# Remodelling a nanobody interface against an ArsR family regulator

The target was an ArsR family transcriptional regulator from the TACK group of archaea. The site on it combined a stretch rich in charged residues with neighbouring strands bearing aliphatic and aromatic side chains.

Target sequence: MNSELRERVLRELSKDEVLHVREILNRLNVPISALRQVLNEMVEEGLLERFSHGGYTFYRITAEGRSHLAGGASQGASSEAPDDEPSS

Starting nanobody (VHH): QVQLVESGGGLVQPRGSLRLSCAASGFTVSLQLMSWYRQAPGKEREMVSTIYSRSGSTNYSDSVKGRFTISRDNAKNTVYLHMNSLKPEDTAVYYCNALSRDGDPWGQGTQVTVSS

Backbone model:
């Protein structure tokens, strides 16, 4: 339920990077209450940034958010390996 | 060193037309979310129209939908607001803004006055 909506949000914000909340609603065609809940959670998790400009609320995808869209960083990855792993 | 310069405002009769221009320097308009806002005397600034960077999708406020068209000319690095069927309620200072950088200042805008 919310995981499907979260993935859709990440996809749209990967296309245009910054979206007004009304544009996200228009693209996803979901109830605003469901969208607001998911957006709040994603901001708290660091997948999105929320900010105001000109009196309007916008969302921007973060690097962590983009990483989640690319198939999840935890799939098949070694959690013990240091970040300086030399292999490409 | 980002600059946005609005122009094209003026005094116009009801049901008239105007084209506003927003010339940008220091960044590429097609890579940014670009918006037109307006502020009438004693009112809060409101978003009028937006063109999204990659998709080129456009949005309009309900008050201008069907009458205004946002567009961009990448060769001139310029965004336009084509305003048709103007009403006295459209009287305001119009501002262009790029939502790619936090804290960018608003310019002076361009005054549009629709006579009653």
């Amino acid at each position: 339920m919310n995981s499907e909506l979260r993935e859709r949000v990440l996809r749209e914000l990967s296309k245009d990077e910054v979206l007004h909340v009304r544009e996200i609603l228009n693209r996803l065609n979901v109830p605003i209450s469901a969208l607001r809940q998911v957006l709040n959670e994603m901001v708290e998790e660091g997948l999105l940034e929320r900010f105001s400009h000109g009196g309007y609320t916008f969302y921007r995808i973060t690097a962590e958010g983009r990483s989640h869209l690319a198939g999840g960083a935890s799939q098949g990855a070694s959690s013990e390996a240091p970040d300086d792993e030399p292999s490409s | 060193q980002v600059q946005l310069v609005e122009s094209g405002g003026g005094l116009v009769q009801p049901r008239g037309s105007l084209r506003l221009s927003c010339a940008a320097s220091g960044f590429t308009v097609s890579l940014q979310l670009m918006s037109w806002y307006r502020q009438a005397p004693g009112k809060e600034r409101e978003m009028v129209s937006t063109i999204y960077s990659r998709s080129g999708s456009t949005n309009y406020s309900d008050s201008v939908k069907g009458r205004f068209t946002i567009s961009r000319d990448n060769a001139k690095n310029t965004v336009y607001l084509h305003m048709n069927s103007l009403k006295p309620e459209d009287t305001a200072v119009y501002y262009c803004n790029a939502l790619s950088r936090d804290g960018d200042p608003w310019g002076q805008g361009t005054q549009v006055t629709v006579s009653s």

All structures and binding changes here came from a computational model, and none was measured. Residues are numbered sequentially along each chain, without an antibody numbering scheme.

At the start, the binder's CDR2 loop met the target around Asp16, Glu17 and Glu23. Binder Leu33 in CDR1 and Leu99 in CDR3 covered target Val18 and Phe58, while framework and CDR3 residues lay against target His53, Gly54 and Tyr56. Each candidate was made from, and compared with, the best design so far, called the working design.

## 1. Q32W, R54Q and N97K

The first candidate combined Q32W in CDR1, R54Q in CDR2 and N97K in CDR3, and computed binding went down. Binder Arg54 had formed a salt bridge with target Glu17, binder Asn97 had hydrogen-bonded to target His53, and binder Gln32 had lacked a steady partner. The candidate could not be placed reliably, and no single substitution could be blamed. The starting design was retained.

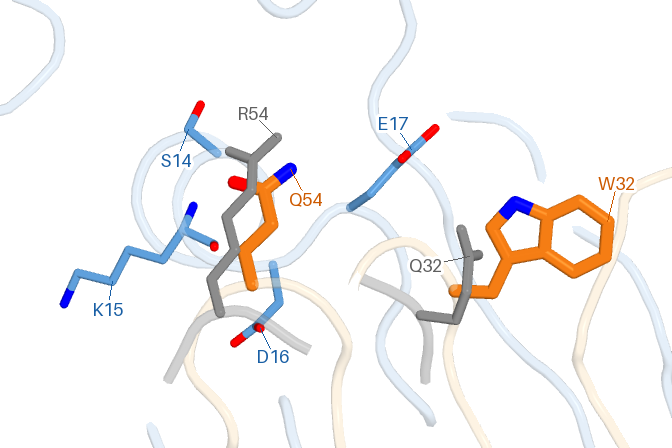
R54Q and Q32W are shown with target Ser14 to Glu17, with old side chains in gray, new ones in orange and target residues in blue. Throughout, dashed lines are the polar contacts of just the one model drawn; a bond that most other predictions lack is treated as absent in the text.

## 2. S53F and R54Q

Pairing S53F with R54Q in CDR2 gave a better predicted binder. Binder Phe53, like the serine before it, only grazed target Asp16. Binder Gln54 still rested on target Lys15 but gave up the arginine's hydrogen bonds and salt bridge. Target Glu17 instead engaged binder Gln32 and Arg101, and binder Tyr52 gained a hydrogen bond to the backbone of target His20. This rearrangement may have outweighed the losses. Both substitutions entered the working design.

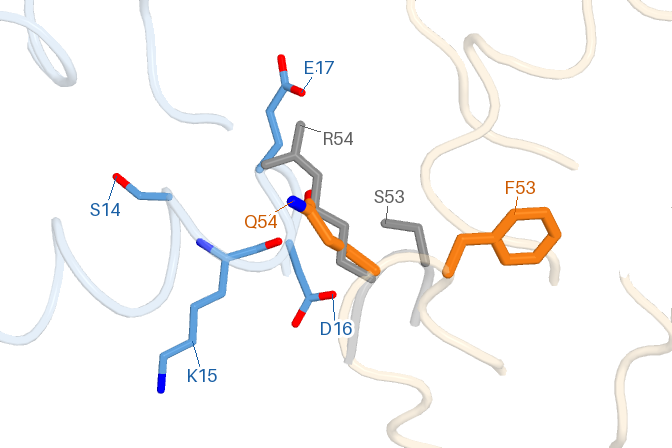
R54Q and S53F appear beside target Ser14, Lys15, Asp16 and Glu17.

## 3. S57F

With S57F in CDR2, computed binding went down. The binder's serine had brushed Glu23 and Arg27 on a target helix, whereas phenylalanine lay against that arginine. A large nonpolar ring may have suited this charged surface poorly despite the added contact. Serine was kept.

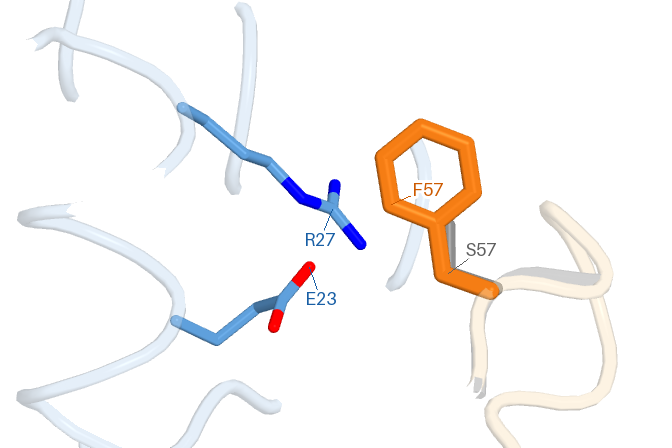
S57F is shown with target Glu23 and Arg27.

## 4. S55N and D104Y

S55N in CDR2 and D104Y in CDR3 made a far poorer predicted binder, which was set aside. Binder Ser55 had hydrogen-bonded to target Asp16 through both backbone and side chain, and binder Asp104 had bonded to and packed against target His53. Larger side chains could have disturbed either arrangement, but no dependable pose emerged to show which.

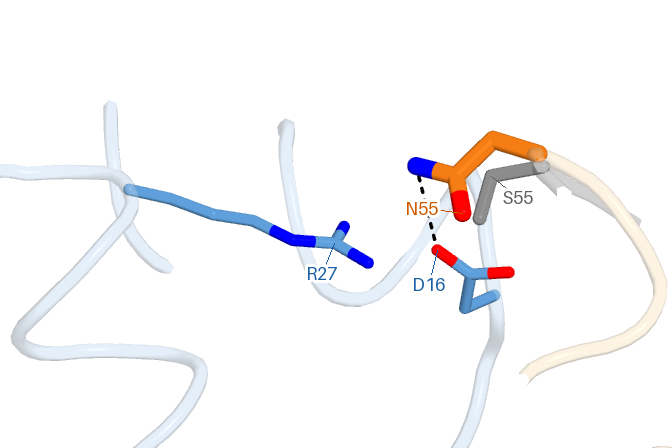
S55N is drawn alongside target Asp16 and Arg27.

## 5. L33I, Y52W and L99K

This candidate carried L33I in CDR1, Y52W in CDR2 and L99K in CDR3, and computed binding fell steeply. Binder Leu99 had packed against target Phe51, His53 and Phe58, and binder Tyr52 against target Asp16, Leu19 and Glu23, while binder Leu33 had made only light contact. A charged lysine among aromatic rings was plausibly costly, although the new pose was uncertain and the effects were inseparable. None was kept.

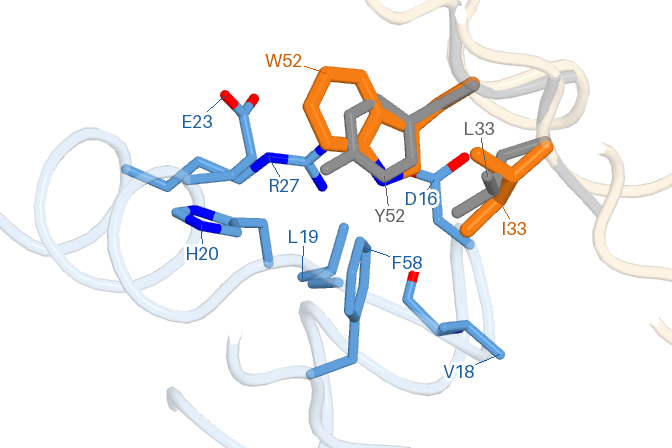
Y52W and L33I are overlaid on the earlier pose, with target residues including Val18, Leu19, His20 and Phe58.

## 6. L99F

Changing CDR3 by L99F alone produced a poorer predicted binder. Phenylalanine kept the leucine's contacts with target Phe51 and His53 but exchanged target Phe58 for Val18. Binder Tyr37 also lost a hydrogen bond to the backbone of target His53. Since both side chains are hydrophobic, shape probably made the difference, and leucine stayed.

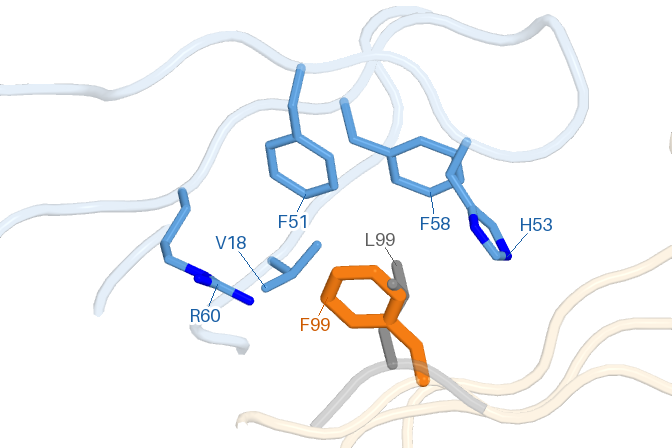
L99F is shown among target Val18, Phe51, His53, Phe58 and Arg60.

## 7. Q32W

When Q32W was made by itself in CDR1, computed binding went up. Glutamine had offered only a hydrogen bond to target Glu17. Tryptophan preserved such a bond and also packed against target Glu17, Val18 and Arg60, so the likely advantage was its combination of a donor NH and a broad ring. Elsewhere, binder Gln54 gained a hydrogen bond to the backbone of target Glu17, while binder Tyr37 lost its bond to target His53. The candidate became the working design.

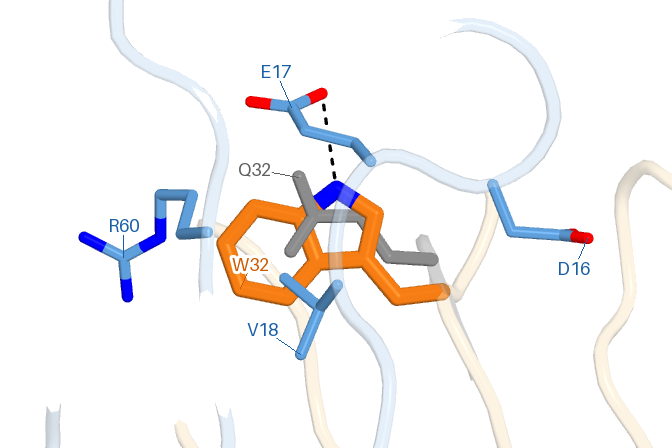
Q32W appears with target Asp16, Glu17, Val18 and Arg60.

## 8. L33V and N59Y

Computed binding dropped sharply with L33V in CDR1 and N59Y in CDR2. The shorter valine contacted target Val18 in place of Phe58. The tyrosine leaned on target His20 and Arg22 but lacked the asparagine's hydrogen bond to target Glu23. Either exchange could have been responsible, and both substitutions were discarded.

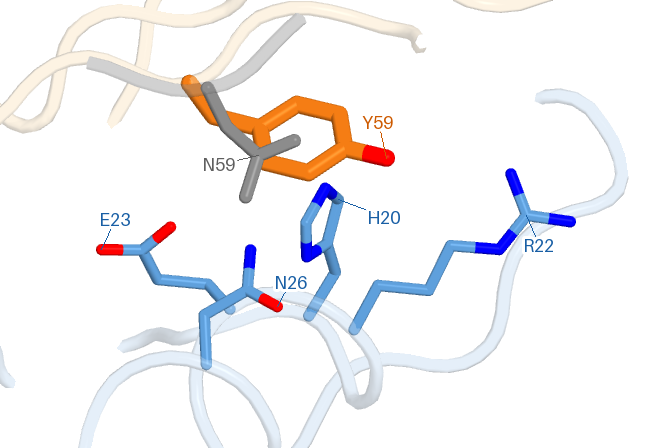
N59Y is drawn with target His20, Arg22, Glu23 and Asn26.

## 9. W32Y

The CDR1 substitution W32Y yielded a poorer predicted binder. Tyrosine still lay against target Glu17 and Val18, but the hydrogen bond to Glu17 and the packing against target Arg60 disappeared. This suggested that the indole's size and donor geometry mattered beyond aromatic character alone. Tryptophan remained.

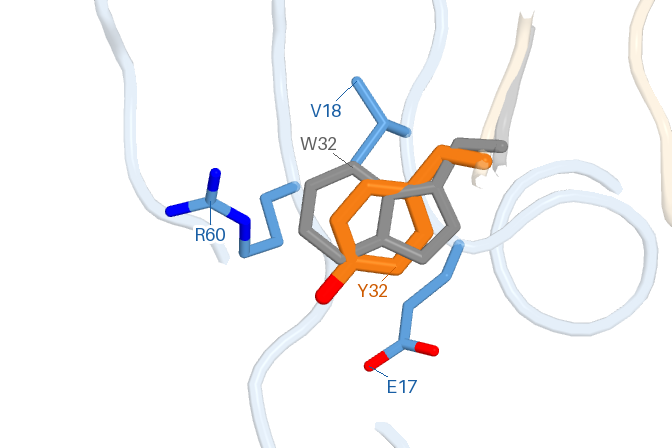
W32Y is shown beside target Glu17, Val18 and Arg60.

## 10. N97K

Introduced alone, N97K in CDR3 sent computed binding far down. Lysine remained against target His53 but did not reproduce the asparagine's hydrogen bond, and binder framework residue Trp106 lost contact with the same histidine. In this background, the longer, charged side chain apparently offered nothing in compensation. The working design was unchanged.

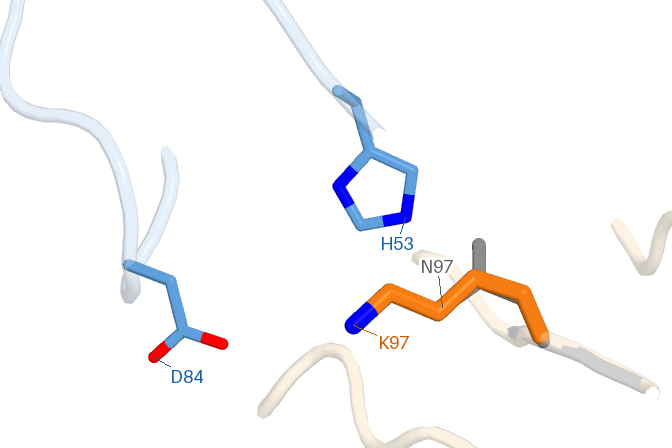
N97K is shown with target His53 and Asp84, with the old binder overlaid on the new pose.

## 11. N59A, N97K and D104S

N59A in CDR2, together with N97K and D104S in CDR3, gave a better predicted binder. Binder Lys97 now packed against target Gly54 as well as His53. Binder Ala59 lost the hydrogen bond to target Glu23, and binder Ser104 only skimmed target His53, where aspartate had packed. Binder Leu99 and Trp106 also lost some packing.

These contacts did not readily explain the gain. Comparison with candidate 10 suggested that one or both smaller residues helped accommodate the lysine. All three substitutions were carried forward.

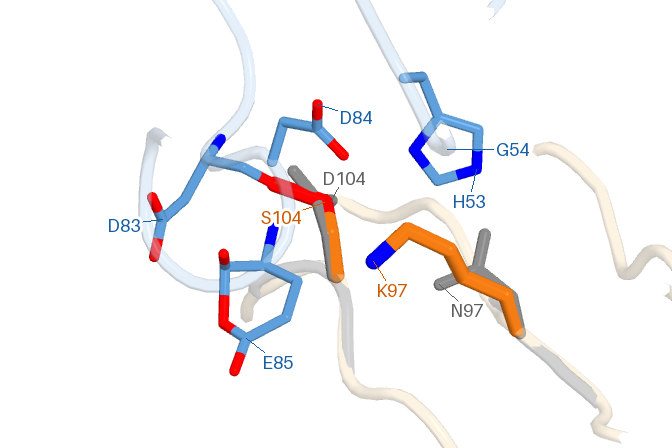
N97K and D104S appear with target His53, Gly54 and Asp83 to Glu85, with the old binder overlaid on the new pose.

## 12. L33Y, A59K and S104A

Combining L33Y in CDR1, A59K in CDR2 and S104A in CDR3 lowered computed binding greatly. Binder Leu33 had rested on target Phe58, whereas the other two positions had scarcely touched the target. Crowding by the tyrosine was one possible cause, but the model found no trustworthy placement to support this. The candidate was dropped.

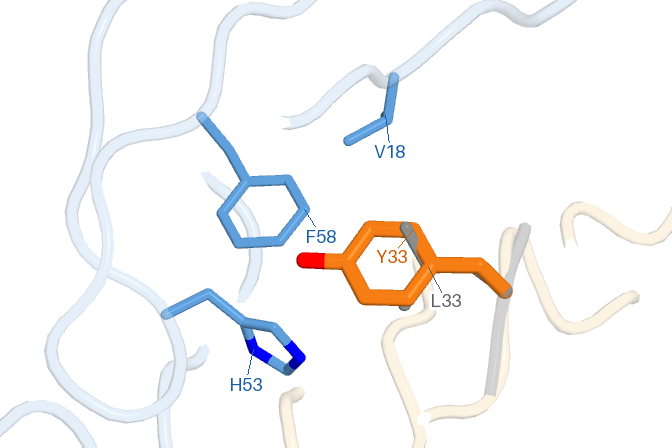
L33Y is superimposed on the earlier pose beside target Val18, His53 and Phe58.

## 13. D102K

After D102K in CDR3, computed binding was essentially unchanged. Neither aspartate nor lysine made a lasting contact with the target, which probably explained why even a charge reversal mattered so little. The working design kept aspartate.

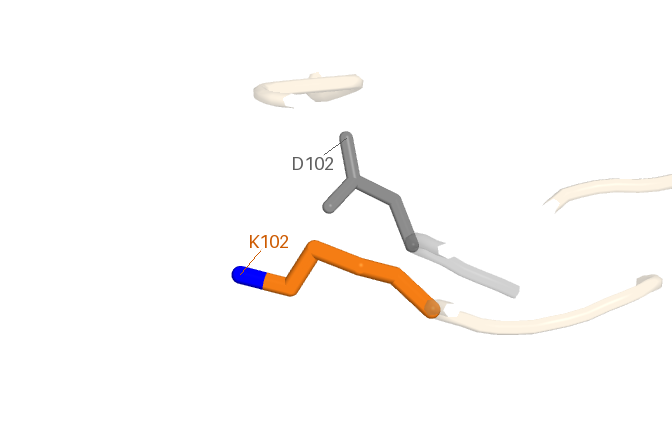
D102K is shown with no target residue near enough to draw.

## 14. A98L and R101Y

The CDR3 pair A98L and R101Y made a much poorer predicted binder and was rejected. Tyrosine removed the close approach of like charges between binder Arg101 and target Arg60, but hardly touched that residue itself. Leucine lost the alanine's faint contact with target His53. Binder Met47 and Lys97 also parted from target His20 and Gly54, respectively, so a wider shift may have outweighed any relief of repulsion.

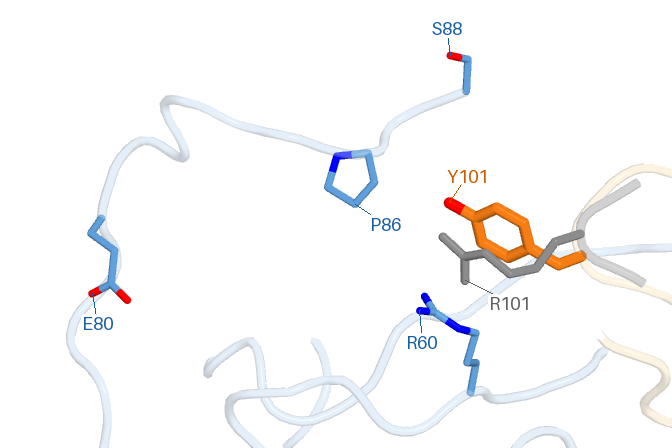
R101Y is drawn with target Arg60, Glu80, Pro86 and Ser88.

## 15. L99A and S104Y

With L99A and S104Y, both in CDR3, computed binding went down. Leucine had covered target Val18, Phe51 and His53, whereas alanine just reached the histidine. The new tyrosine met target Phe51 and binder Leu33 picked up target Val18, but these contacts apparently could not replace the leucine's. Neither substitution was adopted.

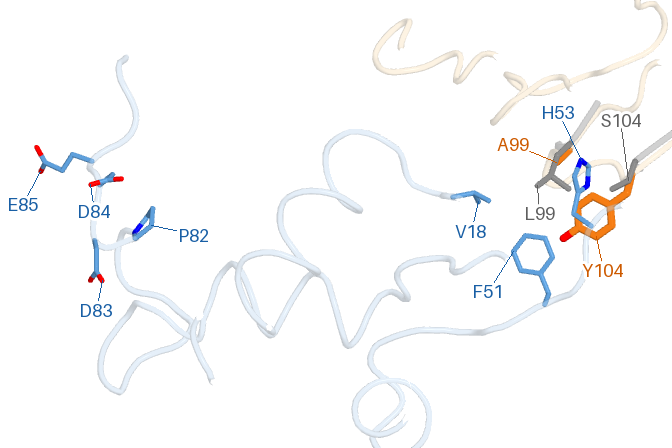
S104Y and L99A appear with target Val18, Phe51, His53 and Pro82 to Glu85.

## 16. L33S

The single substitution L33S in CDR1 caused a large fall in computed binding. The binder's leucine had packed against target Phe58, which a short, polar serine would be ill suited to cover. Although the candidate had no reliable pose, the result agreed with those of candidates 5, 8 and 12 in suggesting that leucine's shape and hydrophobicity both mattered. Leucine was retained.

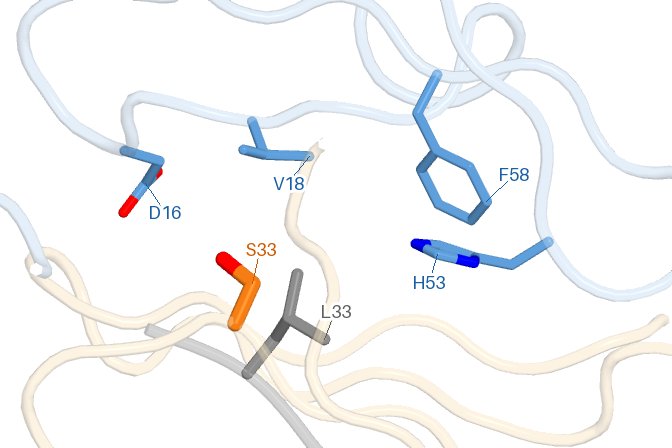
L33S is shown with target Asp16, Val18, His53 and Phe58.

## 17. Q54W and S104H

A candidate bearing Q54W in CDR2 and S104H in CDR3 was a far poorer predicted binder. Binder Gln54 had lain against target Asp16 and bonded to the backbone of target Glu17, while binder Ser104 had made little contact. Either ring may have been too bulky, but the uncertain pose left the cause open. The working design stood.

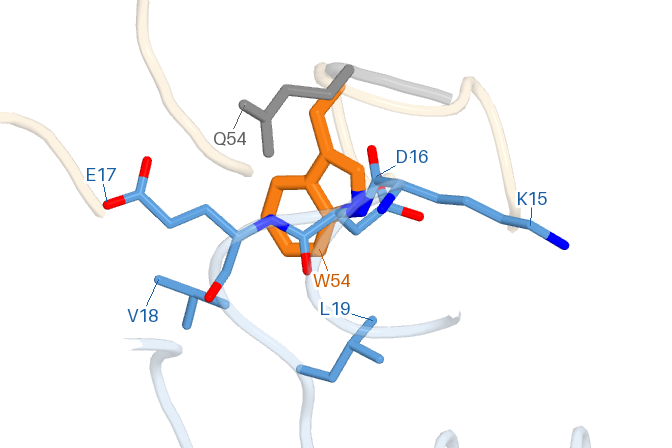
Q54W is overlaid on the earlier pose beside target Lys15 to Leu19.

## 18. S104V

Computed binding went down with S104V in CDR3. Valine lost the serine's light touch on target His53. Binder Lys97 slipped from target Gly54, although binder Leu99 regained target Phe58. The branched, nonpolar side chain may have altered how the loop sat, and serine was kept.

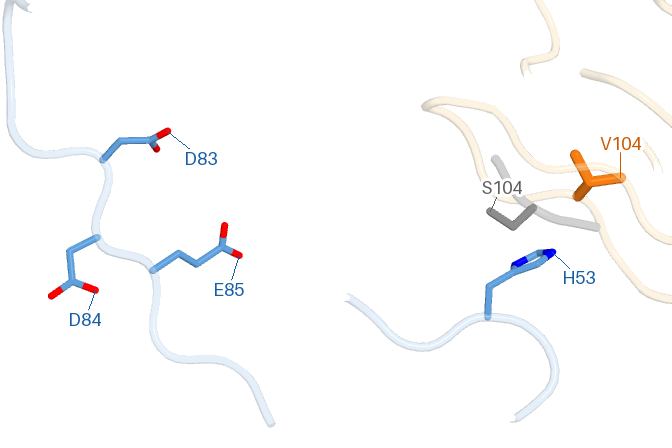
S104V is drawn with target His53, Asp83, Asp84 and Glu85.

## 19. Y52R and K97Q

Y52R in CDR2 and K97Q in CDR3 together gave a much poorer predicted binder. Binder Tyr52 had spanned target Asp16, Leu19 and Glu23 and bonded to the backbone of target His20. Binder Lys97 had rested against target His53 and Gly54. Both parts of the site were therefore potentially disturbed, but the candidate could not be positioned with confidence. It was not carried forward.

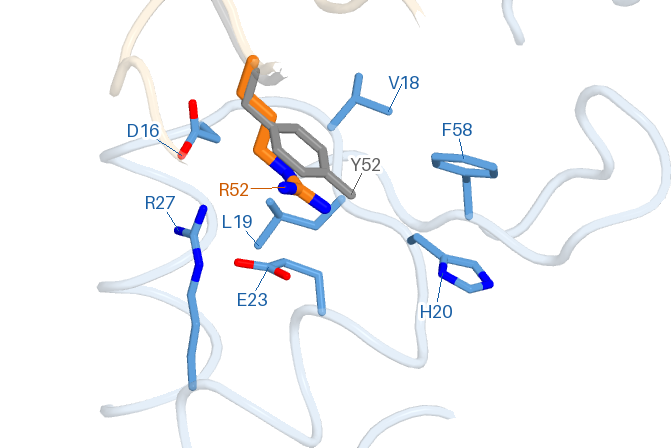
Y52R is superimposed on the earlier pose, with target residues including Asp16, Leu19, His20 and Glu23.

## The resulting design

Candidate 11 was the best overall, carrying Q32W, S53F, R54Q, N59A, N97K and D104S. It was a far better predicted binder than the starting nanobody, and its interface was modelled with confidence.

Final sequence: QVQLVESGGGLVQPRGSLRLSCAASGFTVSLWLMSWYRQAPGKEREMVSTIYFQSGSTAYSDSVKGRFTISRDNAKNTVYLHMNSLKPEDTAVYYCKALSRDGSPWGQGTQVTVSS

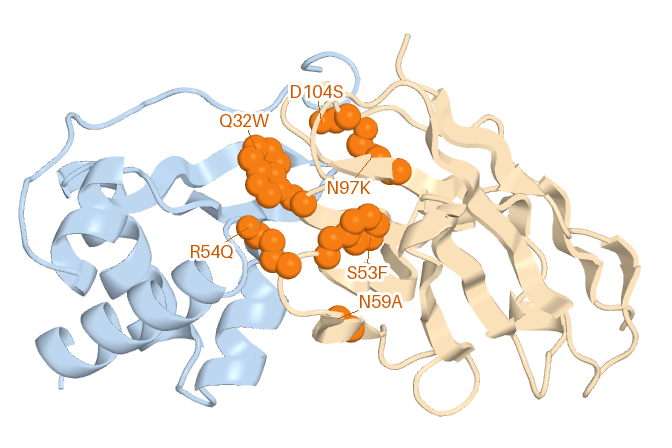
The whole final complex is shown with the target in pale blue, the binder in pale orange and side chains that differ from the start as orange spheres.

## What the predictions favored

Over the target's strands, the predictions favored closely fitted hydrophobic side chains: binder Leu33 against target Phe58, binder Leu99 against target Val18, Phe51 and His53, and binder Trp32 against target Val18 and Arg60, with a hydrogen bond to target Glu17. Single substitutions supported each choice. Binder framework residues Tyr37, Met47 and Trp106 added contacts around target Gly54 and Tyr56 but were never varied.

Along target Asp16 to His20, the favored design used neutral, hydrogen-bonding residues at binder Tyr52, Gln54 and Ser55, although the evidence there came only from combined substitutions. Serine was preferred to phenylalanine at binder position 57, where it ultimately bonded to target Arg27, and to valine at position 104. Binder Lys97 was favored only in the company of Ala59 and Ser104.

The predictions argued against replacing either leucine, adding bulk at the small polar positions, or introducing binder Lys97 alone. They favored matching each side chain's shape and hydrogen bonding to its patch of the target, in the context of the other substitutions present.